The target was the bacterial ribonuclease VapC.

Target sequence: MIVLDTHAWVWWATSSPRLSKNAAKAIHAARGVYVSAISCWEVAMLVAKGRLIFDRDVERWLELALKLPGIELVPLSLRIAVRSASLEEGFLGDPADCIIVATALEYGWVIVSKDQRIRSYPHVRAIW

Starting minibinder sequence: MKKNNKKRYLYEVYLRKGNKGQVDVYDSDEDGYDSVEEVLDAVKEEAKKQGKSIAAIEIIEVKQ

Predicted complex (target, then binder):
């Protein structure tokens, strides 16, 4: 079981060469590939801020990206929300990263992420 | 102290490669751009140059 960070999900959904070979292999091999609901918010915020632009409406893009084979949405639970605010050893990621890390810790999942702050966090396993 | 953020924006543009949803990714020049409008103009030029449609644009703000 794995959880994608937001950019890994976008790169998977677009078949982008930015997705590393190890990440692509892990996604293909996983029995469950999860995306946090916070990644939907993060994509929507990046589009609203003009930092990410798609050739279609962001809600439609997100619907299609969530319907990719093997992708399952993980809601932001009370436990994950609380855990994300108290990550050990002062995780330095932004709030969305904190929620994705907390999701992985709650379920014992590996995170697929290029982000060095996630990859260097000793309490979570990351693939890139 | 002089201004050290002359160019504030870079981009990654995702151009469609066929009809299977695959993309090629093109980065902006390292010099960058002063505005989002200039980025969008440059991305349109890159898409025309490659003869490909734009699937996505990521705009990256450069600090310092």
């Amino acid at each position: 079981m794995i959880v994608l960070d937001t950019h890994a999900w976008v790169w998977w959904a677009t078949s982008s060469p930015r997705l590393s070979k190890n990440a692509a292999k892990a996604i293909h091999a996983a029995r469950g590939v999860y995306v946090s609901a916070i990644s939907c918010w993060e994509v929507a915020m990046l589009v609203a801020k003009g930092r990410l632009i798609f050739d279609r409406d962001v809600e439609r893009w997100l619907e299609l990206a969530l319907k990719l084979p093997g992708i399952e949405l993980v809601p932001l639970s009370l436990r994950i929300a609380v855990r994300s605010a108290s990550l050990e050893e002062g995780f330095l990621g932004d709030p969305a990263d904190c929620i994705i890390v907390a999701t992985a810790l709650e379920y014992g999942w590996v995170i697929v992420s290029k982000d060095q702050r996630i990859r260097s966090y000793p309490h979570v396993r990351a693939i890139w | 102290m002089k201004k050290n953020n002359k160019k504030r924006y870079l981009y990654e543009v995702y151009l469609r490669k066929g009809n299977k949803g695959q993309v090629d990714v093109y980065d902006s020049d390292e010099d960058g751009y002063d505005s989002v409008e200039e980025v969008l103009d440059a991305v349109k030029e890159e898409a025309k140059k490659q003869g490909k449609s734009i699937a996505a644009i990521e705009i990256i703000e450069v600090k310092q």

All structures and binding outcomes were computed, reflecting predicted interface quality rather than experimental measurement.

## Mutant 1

With E12Y/V23S/I59V, predicted binding was far weaker than for the starting design, which remained the template (the best design so far). In the binder, Glu12 had formed a salt bridge with target Arg18, loop residue Val23 had rested against target Ser16, and Ile59 had shared a backbone hydrogen bond with target Arg51. The mutant could not be placed reliably, so the lost charge pair was only one possible cause.

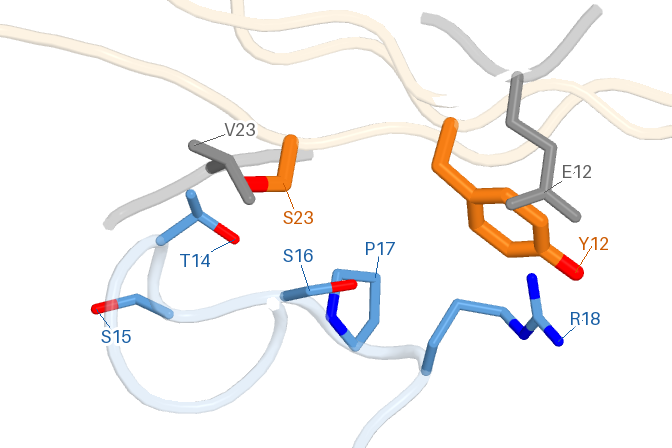
V23S and E12Y near target Ser16 and Arg18, with old side chains gray, new ones orange and target residues blue. The close-ups each come from a single predicted structure, whose polar contacts are dashed; the description keeps to bonds found in a majority of the models.

## Mutant 2

V36I/A55V left predicted binding essentially unchanged and was not retained. Position 36, in the binder's helix, still only grazed target Arg51, and position 55, in its third strand, kept a backbone hydrogen bond to target Asp55. Binder Arg16 lost its salt bridge to Asp55, and contacts with target Ser15 and Ser16 disappeared, without evident net cost.

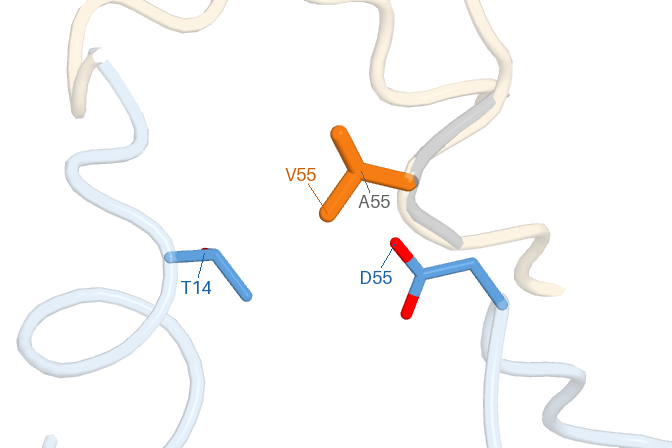
A55V beside target Thr14 and Asp55.

## Mutant 3

D27P/A55V/I60E was expected to enhance affinity and became the template. Binder Val55 kept its backbone bond and now reached target Thr14. Pro27, in the second strand, gave up a salt bridge to target Arg18, while position 60 made no persistent contact before or after. Binder Arg16 lost both its pairing with target Asp55 and its potentially repulsive proximity to target Arg56. The Thr14 contact may have helped, although A55V had brought no gain in mutant 2.

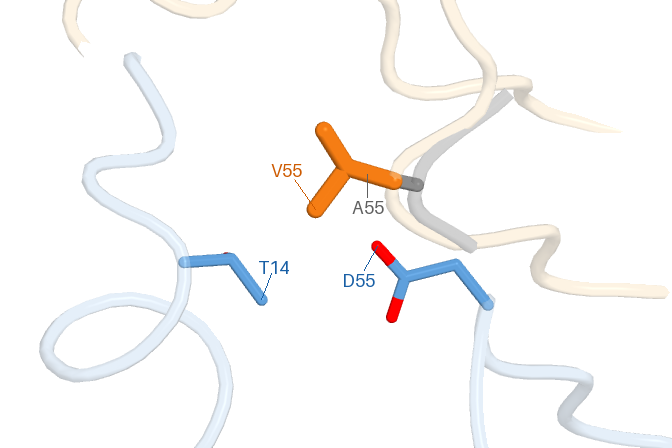
A55V with target Thr14 and Asp55.

## Mutant 4

L40Y/I54T/I57R greatly weakened predicted binding, and no credible complex emerged. Binder Leu40 and Ile54 had been marginal to the interface, whereas Ile57 had met target Ile53 through both nonpolar contact and a backbone hydrogen bond. A charged arginine probably suited that hydrophobic neighbour poorly, though the other edits may have contributed.

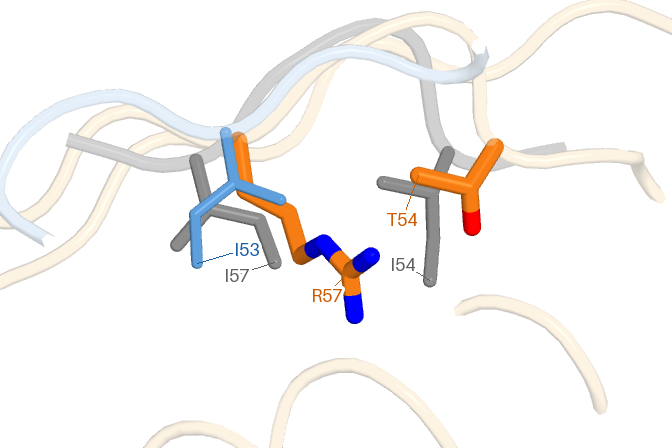
I57R and I54T with target Ile53.

## Mutant 5

M1N/I59V made no appreciable difference to predicted binding, so the template stood. The binder's first residue remained outside the interface. Val59, in the third strand, preserved the contacts with target Arg51 and added a hydrogen bond involving the backbone, but binder Glu61 lost its salt bridge to that arginine. These changes may have offset each other.

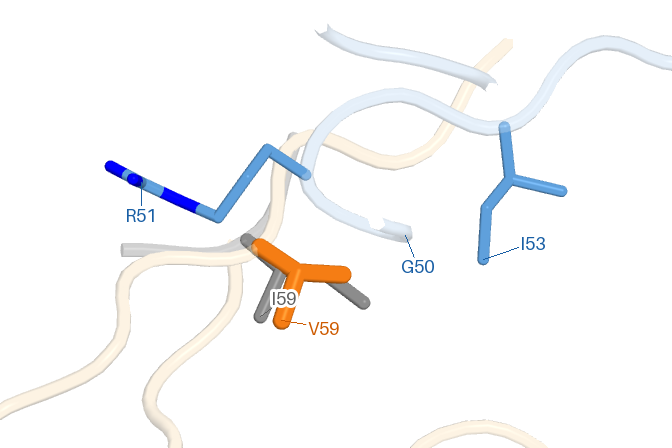
I59V near target Gly50, Arg51 and Ile53.

## Mutant 6

E12D/I54M/A56Y was expected to reduce affinity. Binder Asp12 maintained the salt bridge to target Arg18, and Met54 lay against target Phe54 and Asp55. Whereas binder Ala56 had contacted only Phe54, tyrosine also reached target Val10, Thr14 and Leu52. However, binder Tyr14 lost its hold on target Trp11, suggesting that the added bulk displaced a more valuable interaction.

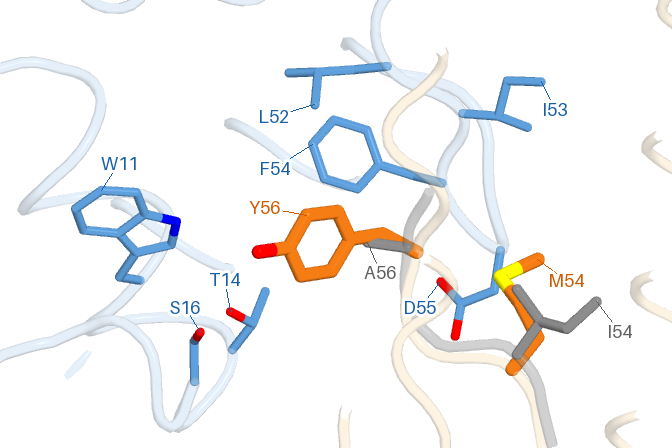
A56Y and I54M with target Trp11, Thr14, Leu52, Phe54 and Asp55.

## Mutant 7

Predicted binding was much weaker after K20E/V55A/E58M. Binder Lys20, in a loop, had made no lasting contact, but Val55 had touched target Thr14 and Glu58 had hydrogen-bonded to target His7. Shortening one side chain and removing the other's carboxylate plausibly undermined both interactions, although there was no dependable model to inspect.

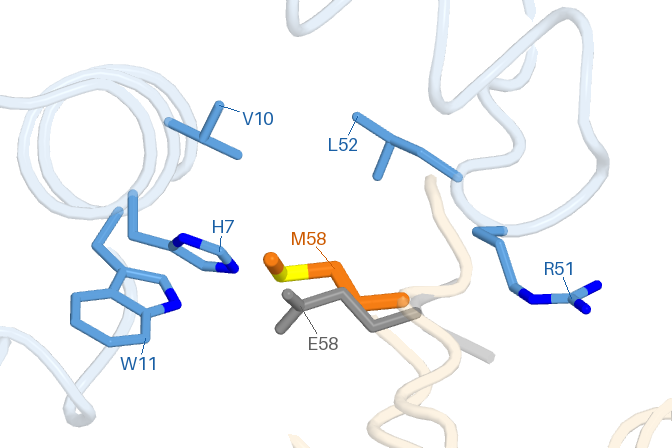
E58M near target His7, Trp11 and Leu52.

## Mutant 8

P27D/E58M/E60I weakened predicted binding. Binder Asp27 regained its salt bridge to target Arg18, and Ile60 stayed clear of the interface. Met58 replaced the hydrogen bond to target His7 with packing against His7 and Leu52. This site may have preferred a polar partner, but undoing two edits from mutant 3 could also have explained the decline.

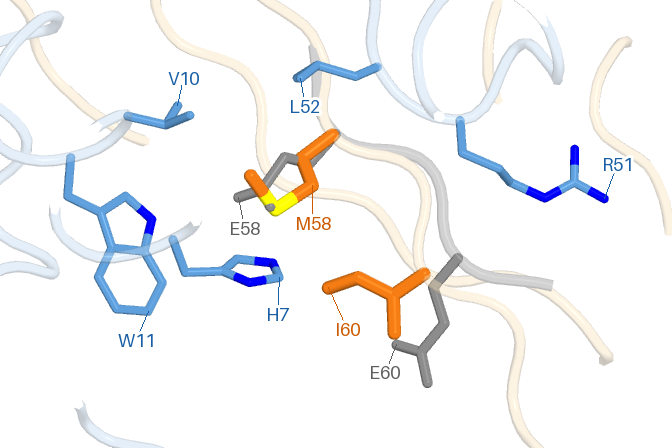
E58M and E60I with target His7, Trp11 and Leu52.

## Mutant 9

I59W/E61W was expected to reduce affinity sharply, and its placement on the target was uncertain. Both binder positions had engaged target Arg51, Ile59 by packing and backbone pairing, Glu61 by a salt bridge. Two tryptophans removed the complementary charge and may have crowded this end of the third strand.

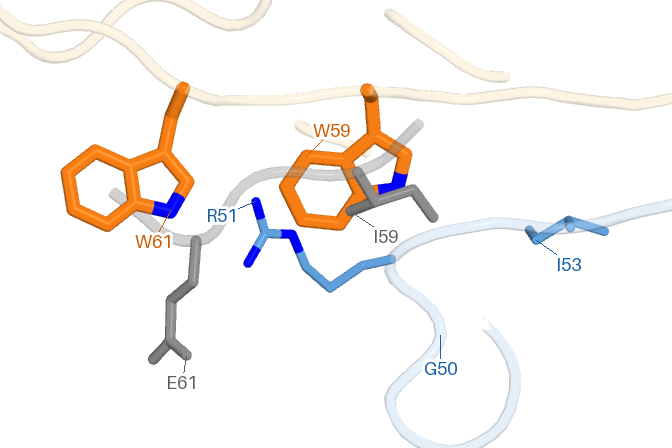
I59W and E61W near target Gly50, Arg51 and Ile53.

## Mutant 10

V23H/V55F/E61R gave far weaker predicted binding, with no convincing bound arrangement. The binder's compact Val23 and Val55 had fitted against target Ser15 and Thr14, respectively. Rings may have been too large there, while Arg61 put a positive charge where glutamate had attracted target Arg51. These effects could not be separated.

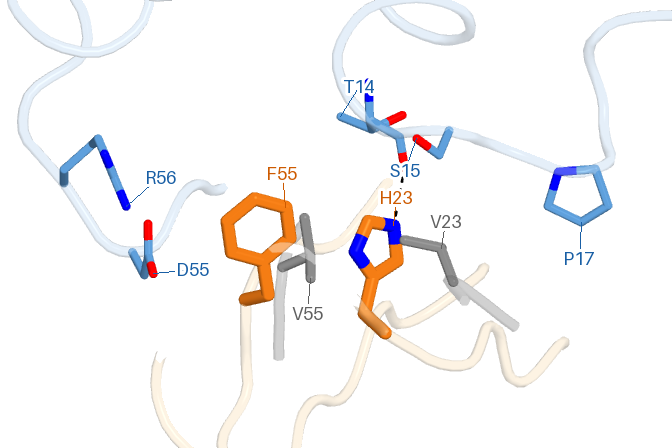
V55F and V23H near target Thr14, Ser15 and Asp55.

## Mutant 11

For E12L/V55E/E58I, predicted affinity fell steeply. The complex could not be modelled with confidence, but aliphatic residues at binder positions 12 and 58 could not have reproduced the polar bonds to target Arg18 and His7. Binder Glu55, replacing the valine against target Thr14, might also have been repelled by target Asp55.

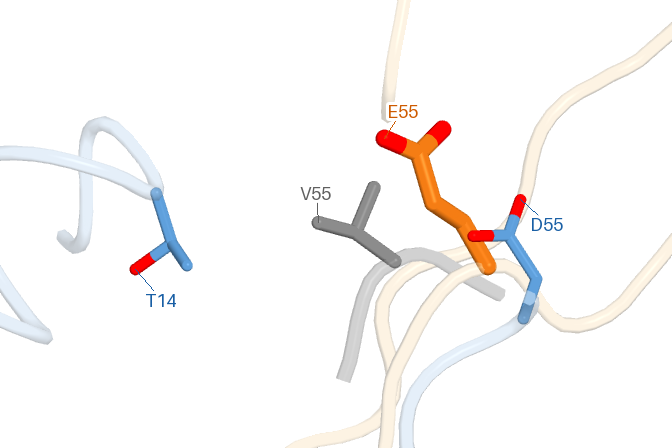
V55E beside target Thr14 and Asp55.

## Mutant 12

I57L/E61M lowered the expected affinity. Binder Leu57 retained both backbone pairing and side-chain contact with target Ile53, whereas Met61 only brushed target Arg51. The lost salt bridge was the more visible explanation, although a subtly poorer fit of leucine remained possible.

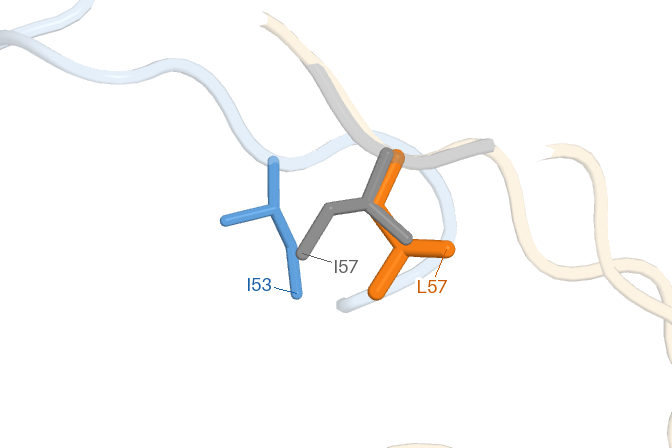
I57L beside target Ile53.

## Mutant 13

Predicted binding was weaker with E12Q/I57M. Binder Met57 preserved the interactions with target Ile53, and Gln12 still touched target Arg18 but, being neutral, formed no salt bridge. Binder Glu58 acquired a salt bridge to Arg18 and a hydrogen bond to target Trp11. These apparently did not compensate for the missing charge, the more flexible methionine, or both.

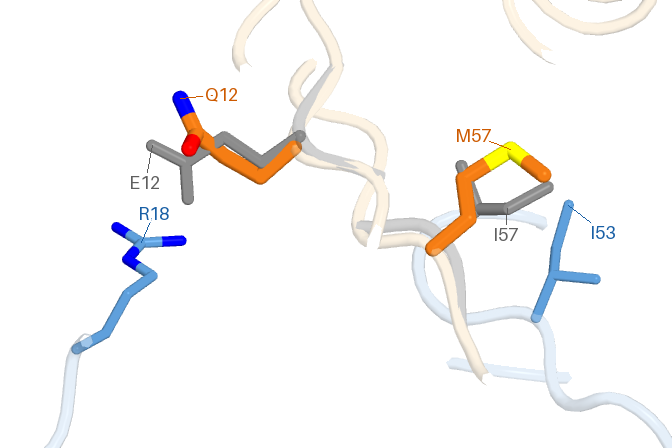
I57M and E12Q with target Ile53 and Arg18.

## Mutant 14

Y14F/V25L strengthened predicted binding, and both edits entered the template. In the binder's first strand, Phe14 lost tyrosine's hydrogen bond to target Trp11 but stayed against Trp11 and Ser16 and additionally met Thr14. Binder Glu58 now hydrogen-bonded to Trp11 instead. In the second strand, Leu25 covered target Pro17 and Arg18, as valine had. Closer nonpolar packing, with a polar partner still available to Trp11, plausibly explained the joint gain.

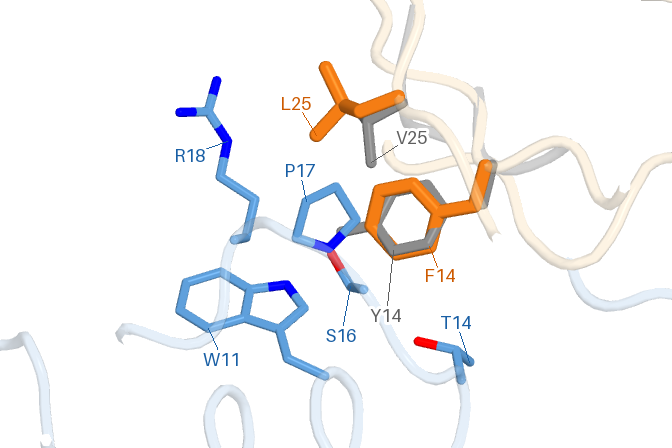
Y14F and V25L with target Trp11, Thr14, Ser16, Pro17 and Arg18.

## Mutant 15

F14Y/L25V/E58M was expected to reduce affinity greatly. Binder Met58 exchanged the hydrogen bond to target Trp11 for nonpolar contacts with Val10, Trp11 and Leu52. The restored binder Tyr14 left Trp11 and hydrogen-bonded to target Ser16, while Val25 no longer reached target Arg18. Trp11 thus had neither of its earlier polar partners, which may have compounded the cost of reversing mutant 14.

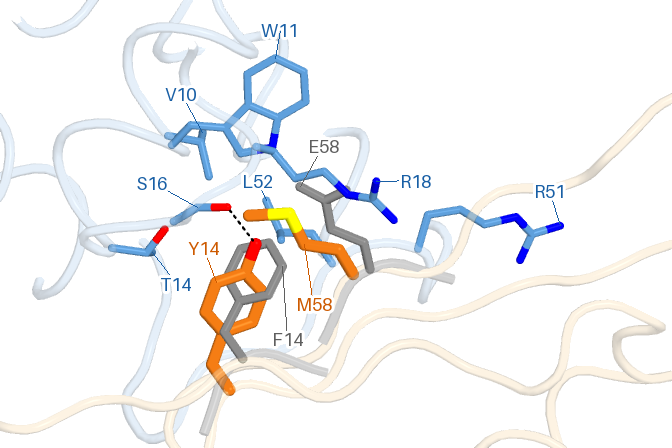
E58M and F14Y near target Val10, Trp11, Ser16 and Leu52.

## Mutant 16

After V23S/L25W, predicted binding was far weaker. Binder Ser23 lost valine's contact with target Ser15. Trp25 kept target Pro17 but traded Arg18 for Ser16 and Thr14, hydrogen-bonding to the latter's backbone. Meanwhile, binder Phe14 separated from target Trp11 and Ser16, and binder Val55 from Thr14. The large indole seemed to gain contacts at its neighbours' expense.

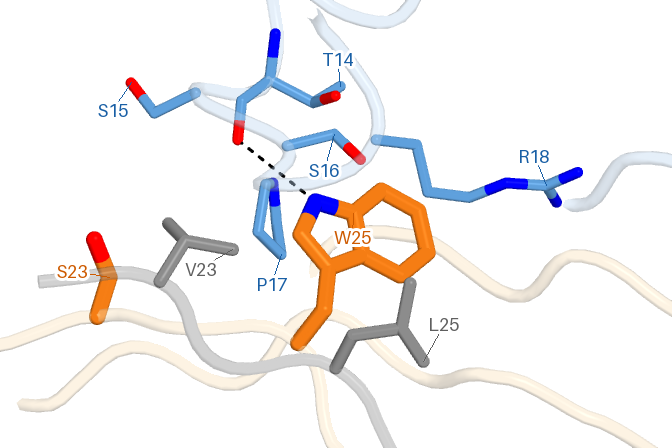
L25W and V23S along target Thr14 to Arg18.

## Mutant 17

V13A/E45A/I59V made predicted binding far stronger and became the template. Binder Val59 again added a hydrogen bond to target Arg51, while positions 13 (first strand) and 45 (helix) had no stable target contact before or after. In the binder's loop, Gln22 reached target Pro17, and Val23 moved against target Ser16 while forming a backbone bond with Ser15. Binder Val55 lost its backbone bond to target Asp55. Because I59V had brought no gain in mutant 5, the alanines may have helped indirectly, but the contacts did not show how.

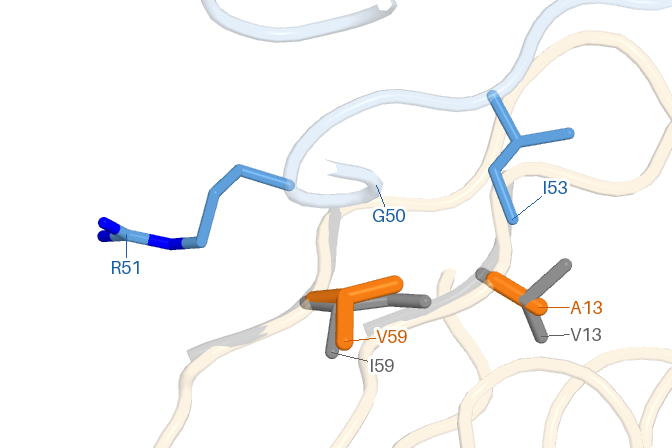
I59V and V13A with target Gly50, Arg51 and Ile53.

## Mutant 18

Q22F/L25H caused a large drop in predicted affinity. Binder Phe22 lost glutamine's contact with target Pro17, and His25 only skimmed Pro17 and Arg18. Binder Phe14 shifted onto those two residues from target Trp11 and Thr14, and binder Glu12 lost its salt bridge. Replacing leucine with a polar ring may have prompted this rearrangement, although Q22F could have shared responsibility.

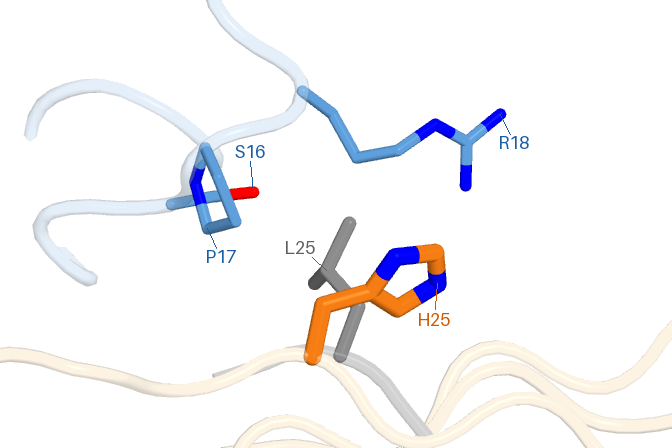
L25H near target Ser16, Pro17 and Arg18.

## The final design

Mutant 17 was the best design overall, with far stronger predicted binding than the starting design. It carried V13A/Y14F/V25L/D27P/E45A/A55V/I59V/I60E, accumulated from mutants 3, 14 and 17.

Final sequence: MKKNNKKRYLYEAFLRKGNKGQVDLYPSDEDGYDSVEEVLDAVKAEAKKQGKSIVAIEVEEVKQ

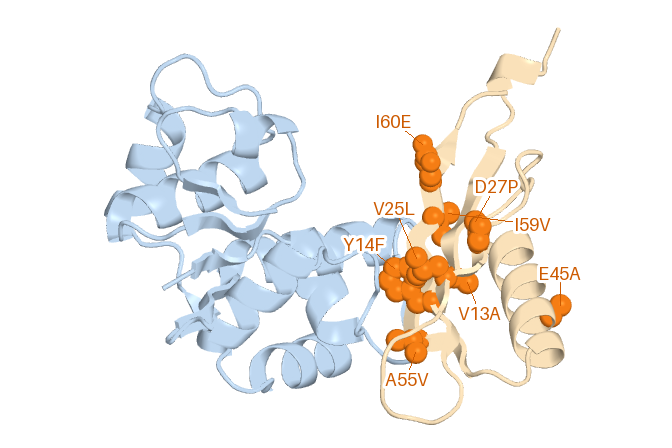
The final complex, with the target pale blue, the binder pale orange and side chains differing from the start as orange spheres.

The predictions favored a binder that engaged two target regions, although the grouped edits made individual preferences tentative. Along target Arg51 to Phe54, binder Ile57 and Val59 combined backbone pairing with branched aliphatic side chains, beside a small Ala56. Across target Trp11 to Arg18, the preferred binder surface was largely nonpolar and moderately sized, comprising Phe14, Val23, Leu25 and Val55, with Gln22 alongside. Two binder glutamates supplied polar partners, Glu12 for target Arg18 and Glu58 for target Trp11, and every mutant replacing either had weaker predicted binding.

The predictions disfavored bulky rings at binder positions 22, 23, 25, 55, 56 and 59, and charges at 55 or 57. Replacing binder Glu61 also accompanied losses, although its salt bridge was absent from the final model. Additional contacts were best avoided when they drew the binder's aromatic residue 14 away from target Trp11.